The target is a bacterial DUF4262 domain-containing protein: MADRQTHRDETVAEHIQRYGWHCLHVQPEHPDQVPFSYTIGFNQCHQAPEVMVFNMPRDRAHALLSACAAMLAEGHRIQPGIRNGDVLSGGYDVIFKRVDPRFHREYLGMALRHAPETPLDAVVMFLPDADHRYPWEDGYAYVDVSEALGIVQQRSQGQPL

The starting design is a 65-residue minibinder: NGYAITDLILVPVYVKDEDGKEIEVDVDAEFIETVDENGKTETEMNLYSDSEEAIEKARKILEKQ

Computed backbone of the complex, before any changes:
Amino acid sequence: MADRQTHRDETVAEHIQRYGWHCLHVQPEHPDQVPFSYTIGFNQCHQAPEVMVFNMPRDRAHALLSACAAMLAEGHRIQPGIRNGDVLSGGYDVIFKRVDPRFHREYLGMALRHAPETPLDAVVMFLPDADHRYPWEDGYAYVDVSEALGIVQQRSQGQPL
Amino acid sequence: NGYAITDLILVPVYVKDEDGKEIEVDVDAEFIETVDENGKTETEMNLYSDSEEAIEKARKILEKQ
Repeated sequence: MADRQTHRDETVAEHIQRYGWHCLHVQPEHPDQVPFSYTIGFNQCHQAPEVMVFNMPRDRAHALLSACAAMLAEGHRIQPGIRNGDVLSGGYDVIFKRVDPRFHREYLGMALRHAPETPLDAVVMFLPDADHRYPWEDGYAYVDVSEALGIVQQRSQGQPL
Repeated sequence: NGYAITDLILVPVYVKDEDGKEIEVDVDAEFIETVDENGKTETEMNLYSDSEEAIEKARKILEKQ
């Protein structure tokens, strides 16, 4: 059992070495949860936070995270709380929000095991709806990401998180 | 040009504990897809649990699908 976990983690390390990152897509255990995906290797390869995306079909999640990898490879940076036009086309911006570290163990276990000696930094990527609204805004009309809103750092009276 | 993606699915199965009582355990089922620079796809399934009985039961469930 311990040998299986060690081999499991070594496989992820091989993928990061070969491809620059590894994509994990997680199916939920409970009906009030949604699937999510995250990157492993962005810290190592780009000195950037790992990126999560919630409630997307597997292949769309992979495409979105691949676009983040390409953005980072071009030298762009992730700035939490700031509109980012380098991931989506069509004039749509994403907004990244930092994951509260108390949720790292629950959501980001494989990323934690990959680099246990290095503090994990992670963000959730939030997508706008067709009218450029974000999940925390009234009238948002896209996928339900309430779970993701529950794990990101809260802002207090306009201060960035 | 290539990439790797793992799908993690939890497979609940029932096994007997040390006292013979039936308990529910989750088996981690990882489906690893690698795509090389030519677009050639390979897939692999790996099952993880502390219980070999749980692994075998999860394998049978997944093979029926």

The site centres on a target strand, His22 to Gln27, which pairs with the binder's first strand through backbone hydrogen bonds. Around it, the target's Arg4, Arg8 and Arg58 form salt bridges with acidic binder residues, while its His15, Tyr19 and His62 offer rings to pack against.

All structures and binding outcomes here are computed, not measured. Each round mutates the best binder so far, called the parent sequence.

## Round 1

What happens to binding with proline in place of Leu10, alanine in place of Glu30 and tryptophan in place of Tyr48?

It likely drops sharply, and no reliable complex emerges. In the parent, Leu10 rests against target Glu29, Glu30 pairs with target Arg8, and Tyr48 lies against target Arg4 and Arg8. Alanine removes a charge and proline may distort the strand, but the effects cannot be separated.

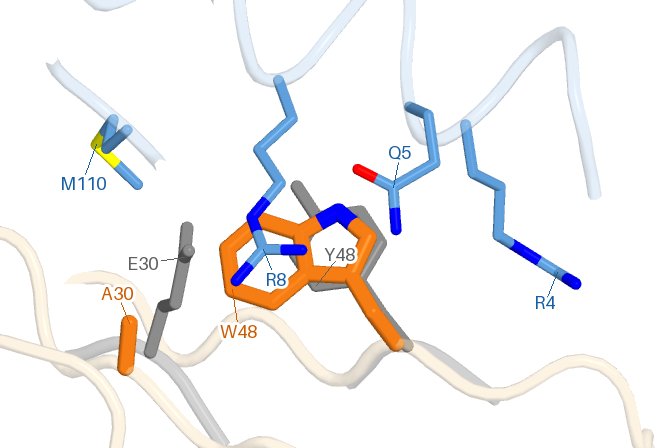
Trp48 and Ala30 are overlaid on the parent pose near target Arg4, Gln5, Arg8 and Met110, with old side chains gray, new ones orange and target residues blue. Each close-up shows one of several predicted models, with close polar atoms joined by dashes; the text counts only contacts that most of the models share.

## Round 2

Where does binding stand with glutamine in place of Glu33, isoleucine in place of Val35 and asparagine in place of Glu52?

It is predicted to fall far behind the parent's, with no dependable placement. Val35 only grazes target Tyr19, whereas Glu33 and Glu52 form salt bridges with target Arg58 and Arg4, so lost charge is a plausible cause.

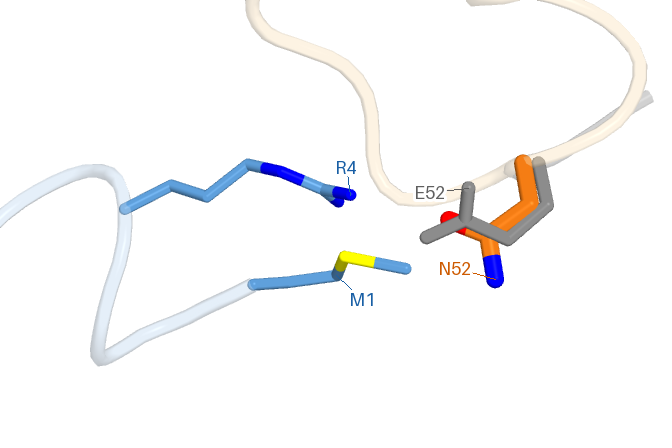
Asn52 is overlaid on the parent pose beside target Met1 and Arg4.

## Round 3

Should proline in place of Gly2, glutamate in place of Ala4 and tyrosine in place of Asp7 boost binding?

No, expect a steep decline, with no convincing complex. Gly2 hardly meets the target, but glutamate may crowd Ala4's spot against target His15 and Tyr19, and tyrosine cannot keep Asp7's salt bridge to target Arg58.

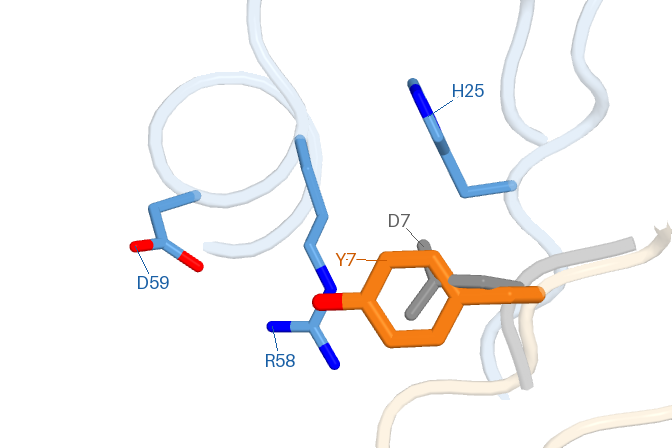
Tyr7 is overlaid on the parent pose near target His25, Arg58 and Asp59.

## Round 4

What happens to affinity with aspartate in place of Glu30?

Predicted affinity rises, and Asp30 joins the parent sequence. This second-strand residue keeps its salt bridge to target Arg8 but loses its packing there in this model. The shorter acid may have less flexibility to give up on binding.

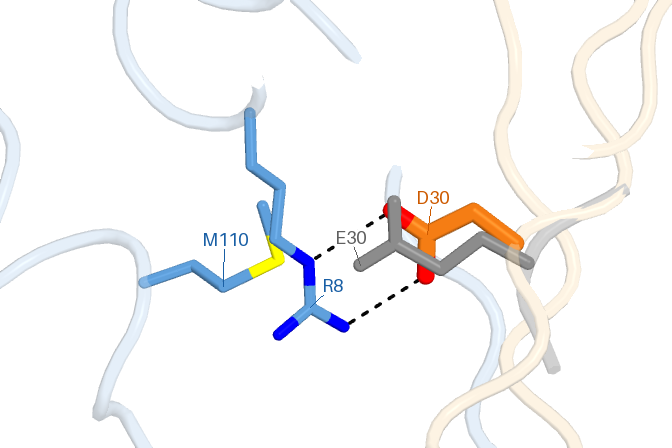
Asp30 appears with target Arg8 and Met110.

## Round 5

Should I worry about arginine in place of Tyr3 and valine in place of Thr6?

Yes, binding is predicted to worsen greatly, leaving the binder's position uncertain. Tyr3 lies against target His62, and Thr6 hydrogen-bonds to target His22. Valine lacks the hydroxyl for that bond, and arginine adds positive charge at an arginine-rich site; either could contribute.

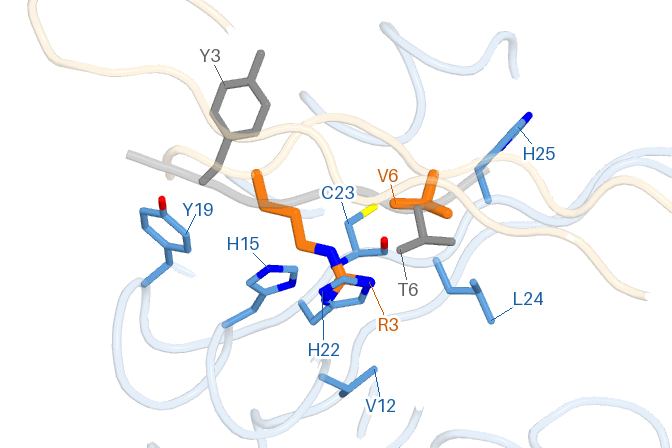
Val6 and Arg3 are overlaid on the parent pose with target Val12, His15, Tyr19 and His22 to His25.

## Round 6

What happens to binding with arginine in place of Ile9?

It likely goes down. Both side chains pack against target Gln27, so the contacts do not explain the loss. Arginine finds no charged partner here, which may leave nothing to offset losing a good strand former.

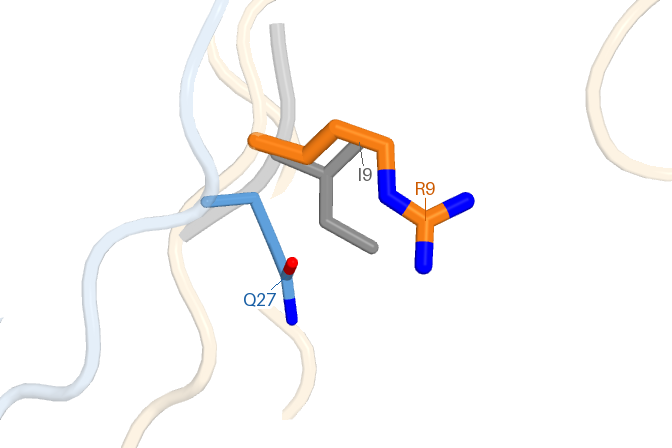
Arg9 appears beside target Gln27.

## Round 7

Where does a variant with leucine in place of Thr6 and glycine in place of Asp28 stand?

It is predicted to trail the parent badly, without a settled pose. Leucine cannot make Thr6's hydrogen bond to target His22, and glycine removes Asp28's packing and salt bridge with target Arg8. Glycine may also loosen the second strand.

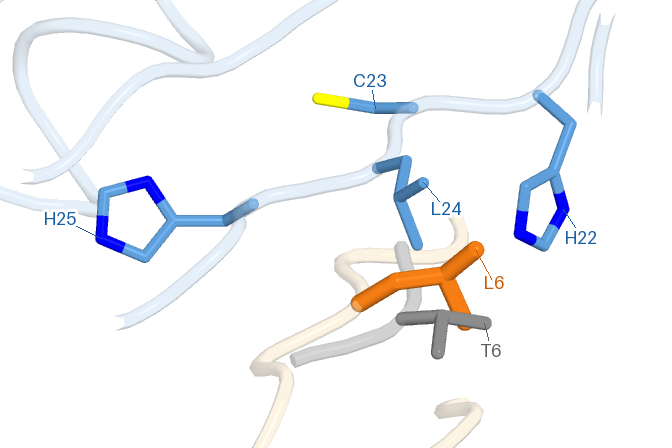
Leu6 is overlaid on the parent pose along target His22 to His25.

## Round 8

Should I expect a boost from glutamate in place of Asp28, glutamine in place of Asp30 and tryptophan in place of Glu33?

No, expect a large decline and no trustworthy complex. Asp28 and Asp30 pair with target Arg8, and Glu33 with target Arg58. Lengthening one acid and neutralizing the others probably spoils the second strand's charge match.

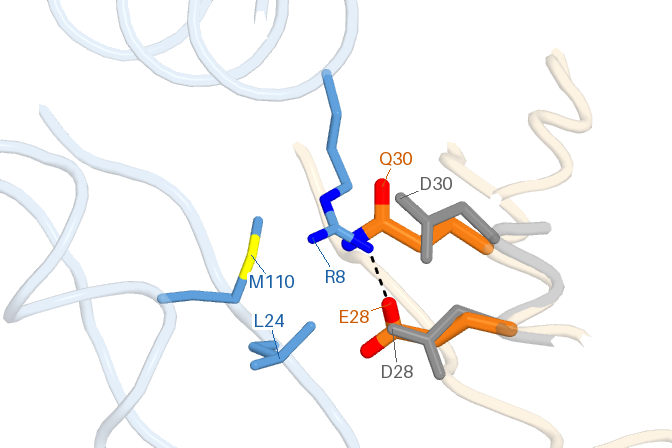
Glu28 and Gln30 appear with target Arg8, Leu24 and Met110.

## Round 9

What happens to affinity with tyrosine in place of Leu47?

Predicted affinity falls steeply, and the binder cannot be placed reliably. Leu47, on the third strand, only brushes target Arg4, so contacts explain little. The larger ring may disturb the binder's own fold.

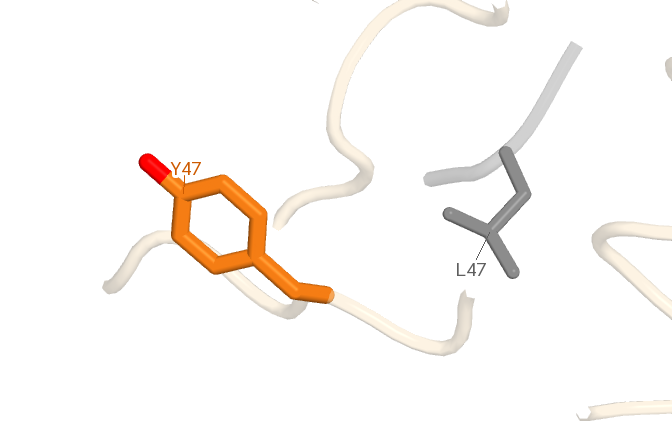
Tyr47 is overlaid on the parent pose, with no target residue close enough to draw.

## Round 10

Are methionine in place of Leu47 and phenylalanine in place of Tyr48 cause for concern?

Yes, modelled binding is much worse, and the binder sits differently. Met47 makes no lasting target contact, while Phe48 keeps target Arg4 but trades target Arg8 for His7. Altered internal packing or the missing hydroxyl could be responsible.

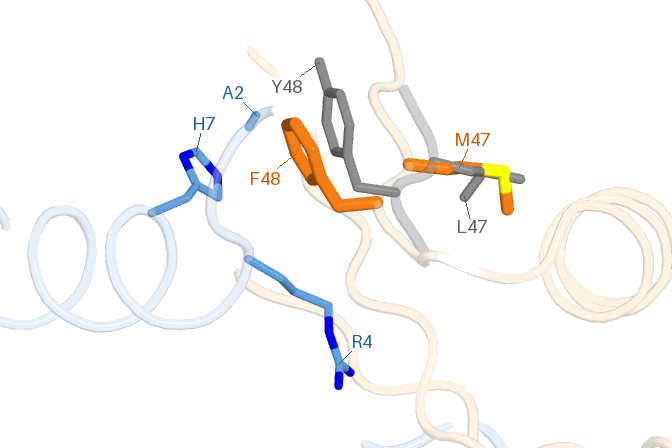
Phe48 and Met47 appear with target Ala2, Arg4 and His7, with the parent overlaid on the variant's pose.

## Round 11

What happens to binding with glutamine in place of Thr6, threonine in place of Asp7 and arginine in place of Ile9?

It likely goes up, and all three mutations are carried forward. Gln6 keeps threonine's hydrogen bonds and adds packing against target His22. Thr7 gives up the salt bridge to target Arg58, while Arg9 stays against target Gln27 and pairs with target Glu29.

Elsewhere, Ile32 meets target Thr11 and Glu44 hydrogen-bonds to target His7. Ala4 loses its backbone bond to target Cys23, and Thr34 and Ile55 lose their packing against target His15 and Arg4. Since Arg9 alone is unfavorable, its value seems to depend on its neighbors.

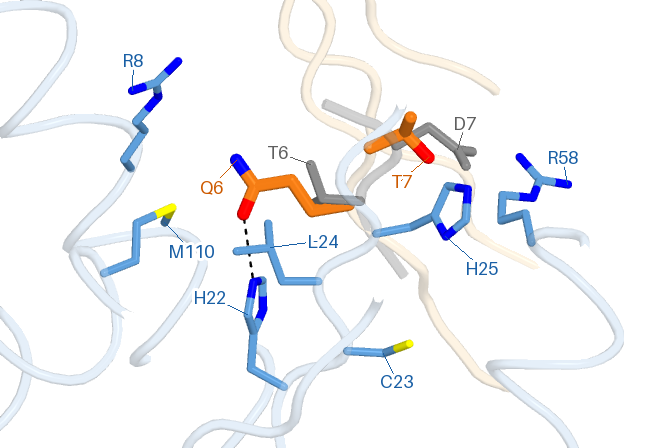
Gln6 and Thr7 appear with target Arg8, His22 to His25, Arg58 and Met110.

## Round 12

Where does histidine in place of Ile32 leave binding?

It is predicted to lag far behind the parent's. His32 still touches target Thr11, but the binder shifts and Glu44 loses its hydrogen bond to target His7. A polar ring may fit this helix surface less well than a branched hydrocarbon.

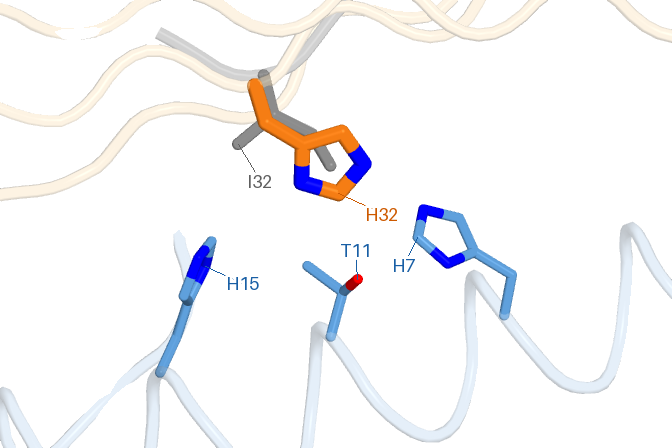
His32 appears with target His7, Thr11 and His15.

## Round 13

Should leucine in place of Gln6 and tyrosine in place of Leu10 boost binding?

No, expect a decline. Leu6 keeps the backbone pairing and reaches target Met110, but loses the hydrogen bond to target His22 and the packing against target His22 and Leu24. Binder position 10 stays peripheral, so position 6 is the likelier cause.

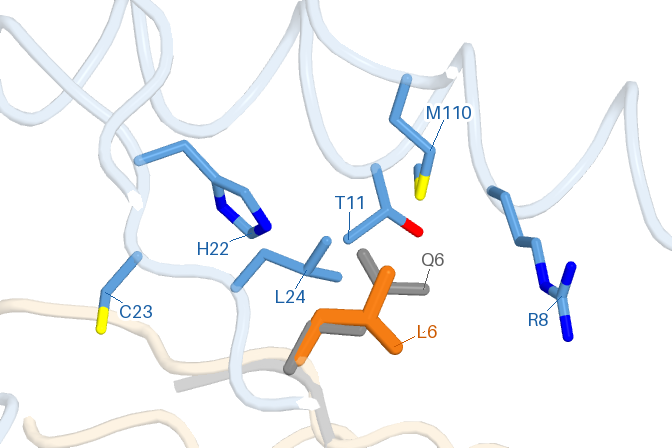
Leu6 appears with target Arg8, Thr11, His22 to Leu24 and Met110.

## Round 14

What happens to affinity with isoleucine in place of Val11 and proline in place of Glu44?

Computed affinity falls sharply, with no credible complex. Val11 only skims target Glu29, whereas Glu44 hydrogen-bonds to target His7. Proline removes that side chain and may also disrupt the third strand.

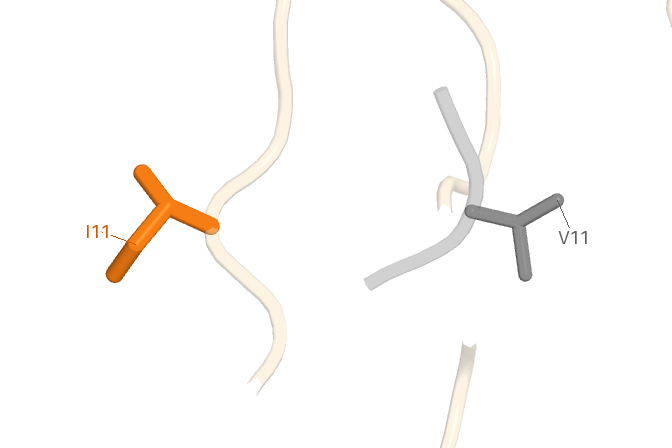
Ile11 is overlaid on the parent pose, with no target residue close enough to draw.

## Round 15

Should I worry about histidine in place of Tyr3 and tyrosine in place of Leu10?

No, binding is predicted to improve, and both enter the parent sequence. His3 keeps a ring against target His62, and Tyr10, like leucine, makes only glancing contact near target Glu29. Tyr48 gains packing against target Gln5, although Glu33 approaches the like-charged target Asp59. These contacts do not clearly explain the gain.

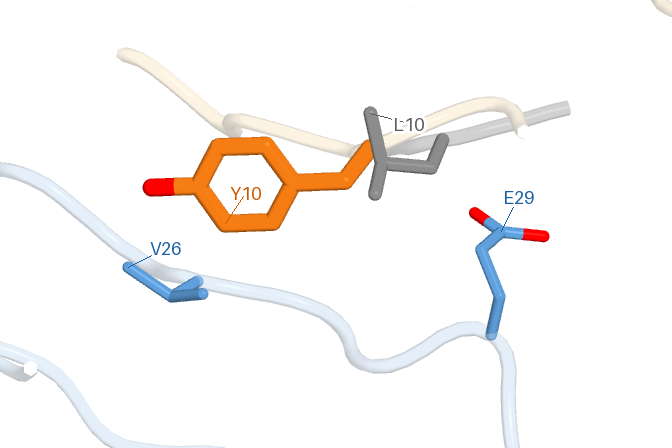
Tyr10 appears with target Val26 and Glu29.

## Round 16

What happens to binding with glutamate in place of Ala4 and lysine in place of Thr7?

It likely plunges, with no well-defined complex. As in round 3, glutamate may crowd target His15 and Tyr19. Lysine may also be repelled by target Arg58, which Thr7 lightly touches.

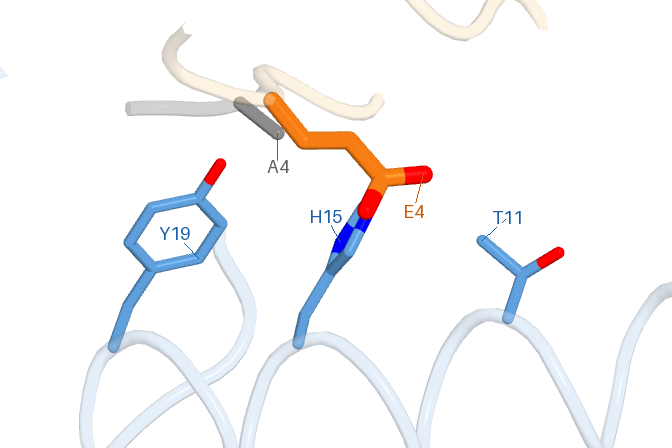
Glu4 is overlaid on the parent pose near target Thr11, His15 and Tyr19.

## The resulting design

The best design comes from round 15 and is predicted to bind far better than the start: NGHAIQTLRYVPVYVKDEDGKEIEVDVDADFIETVDENGKTETEMNLYSDSEEAIEKARKILEKQ

It carries His3, Gln6, Thr7, Arg9, Tyr10 and Asp30, and its interface is modelled with confidence.

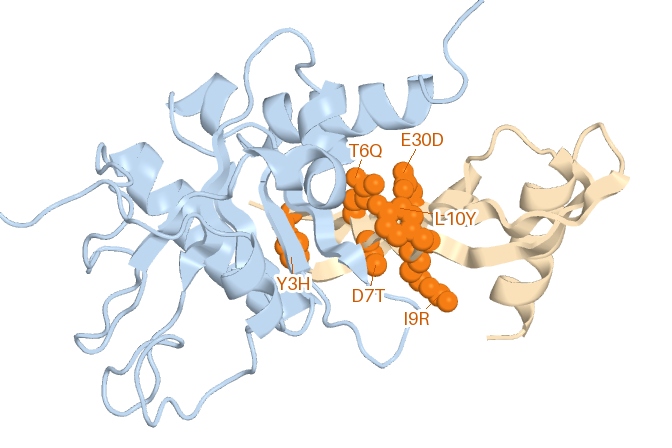
The final complex shows the target in pale blue, the binder in pale orange and the mutated side chains as orange spheres.

The predictions favor a first strand whose positions 6 and 8 pair with the backbone of target Cys23, His25 and Gln27. Along it, they favor a ring at 3, a small residue at 4, a hydrophobic one at 5, and a polar one at 6 that hydrogen-bonds to target His22. Arginine at 9 is favored only alongside Gln6 and Thr7.

On the other strands, they favor aspartates at 28 and 30 for target Arg8, isoleucine at 32 for target Thr11, glutamates at 33 and 44 for target Arg58 and His7, and tyrosine at 48 for target Gln5 and Arg8.

The clearest mutations to avoid are histidine at 32 and tyrosine at 47, each tested alone. Combined mutations also argue, less directly, against prolines within strands, glutamate at 4, purely hydrophobic side chains at 6, and neutralizing the second strand's arginine-facing acids.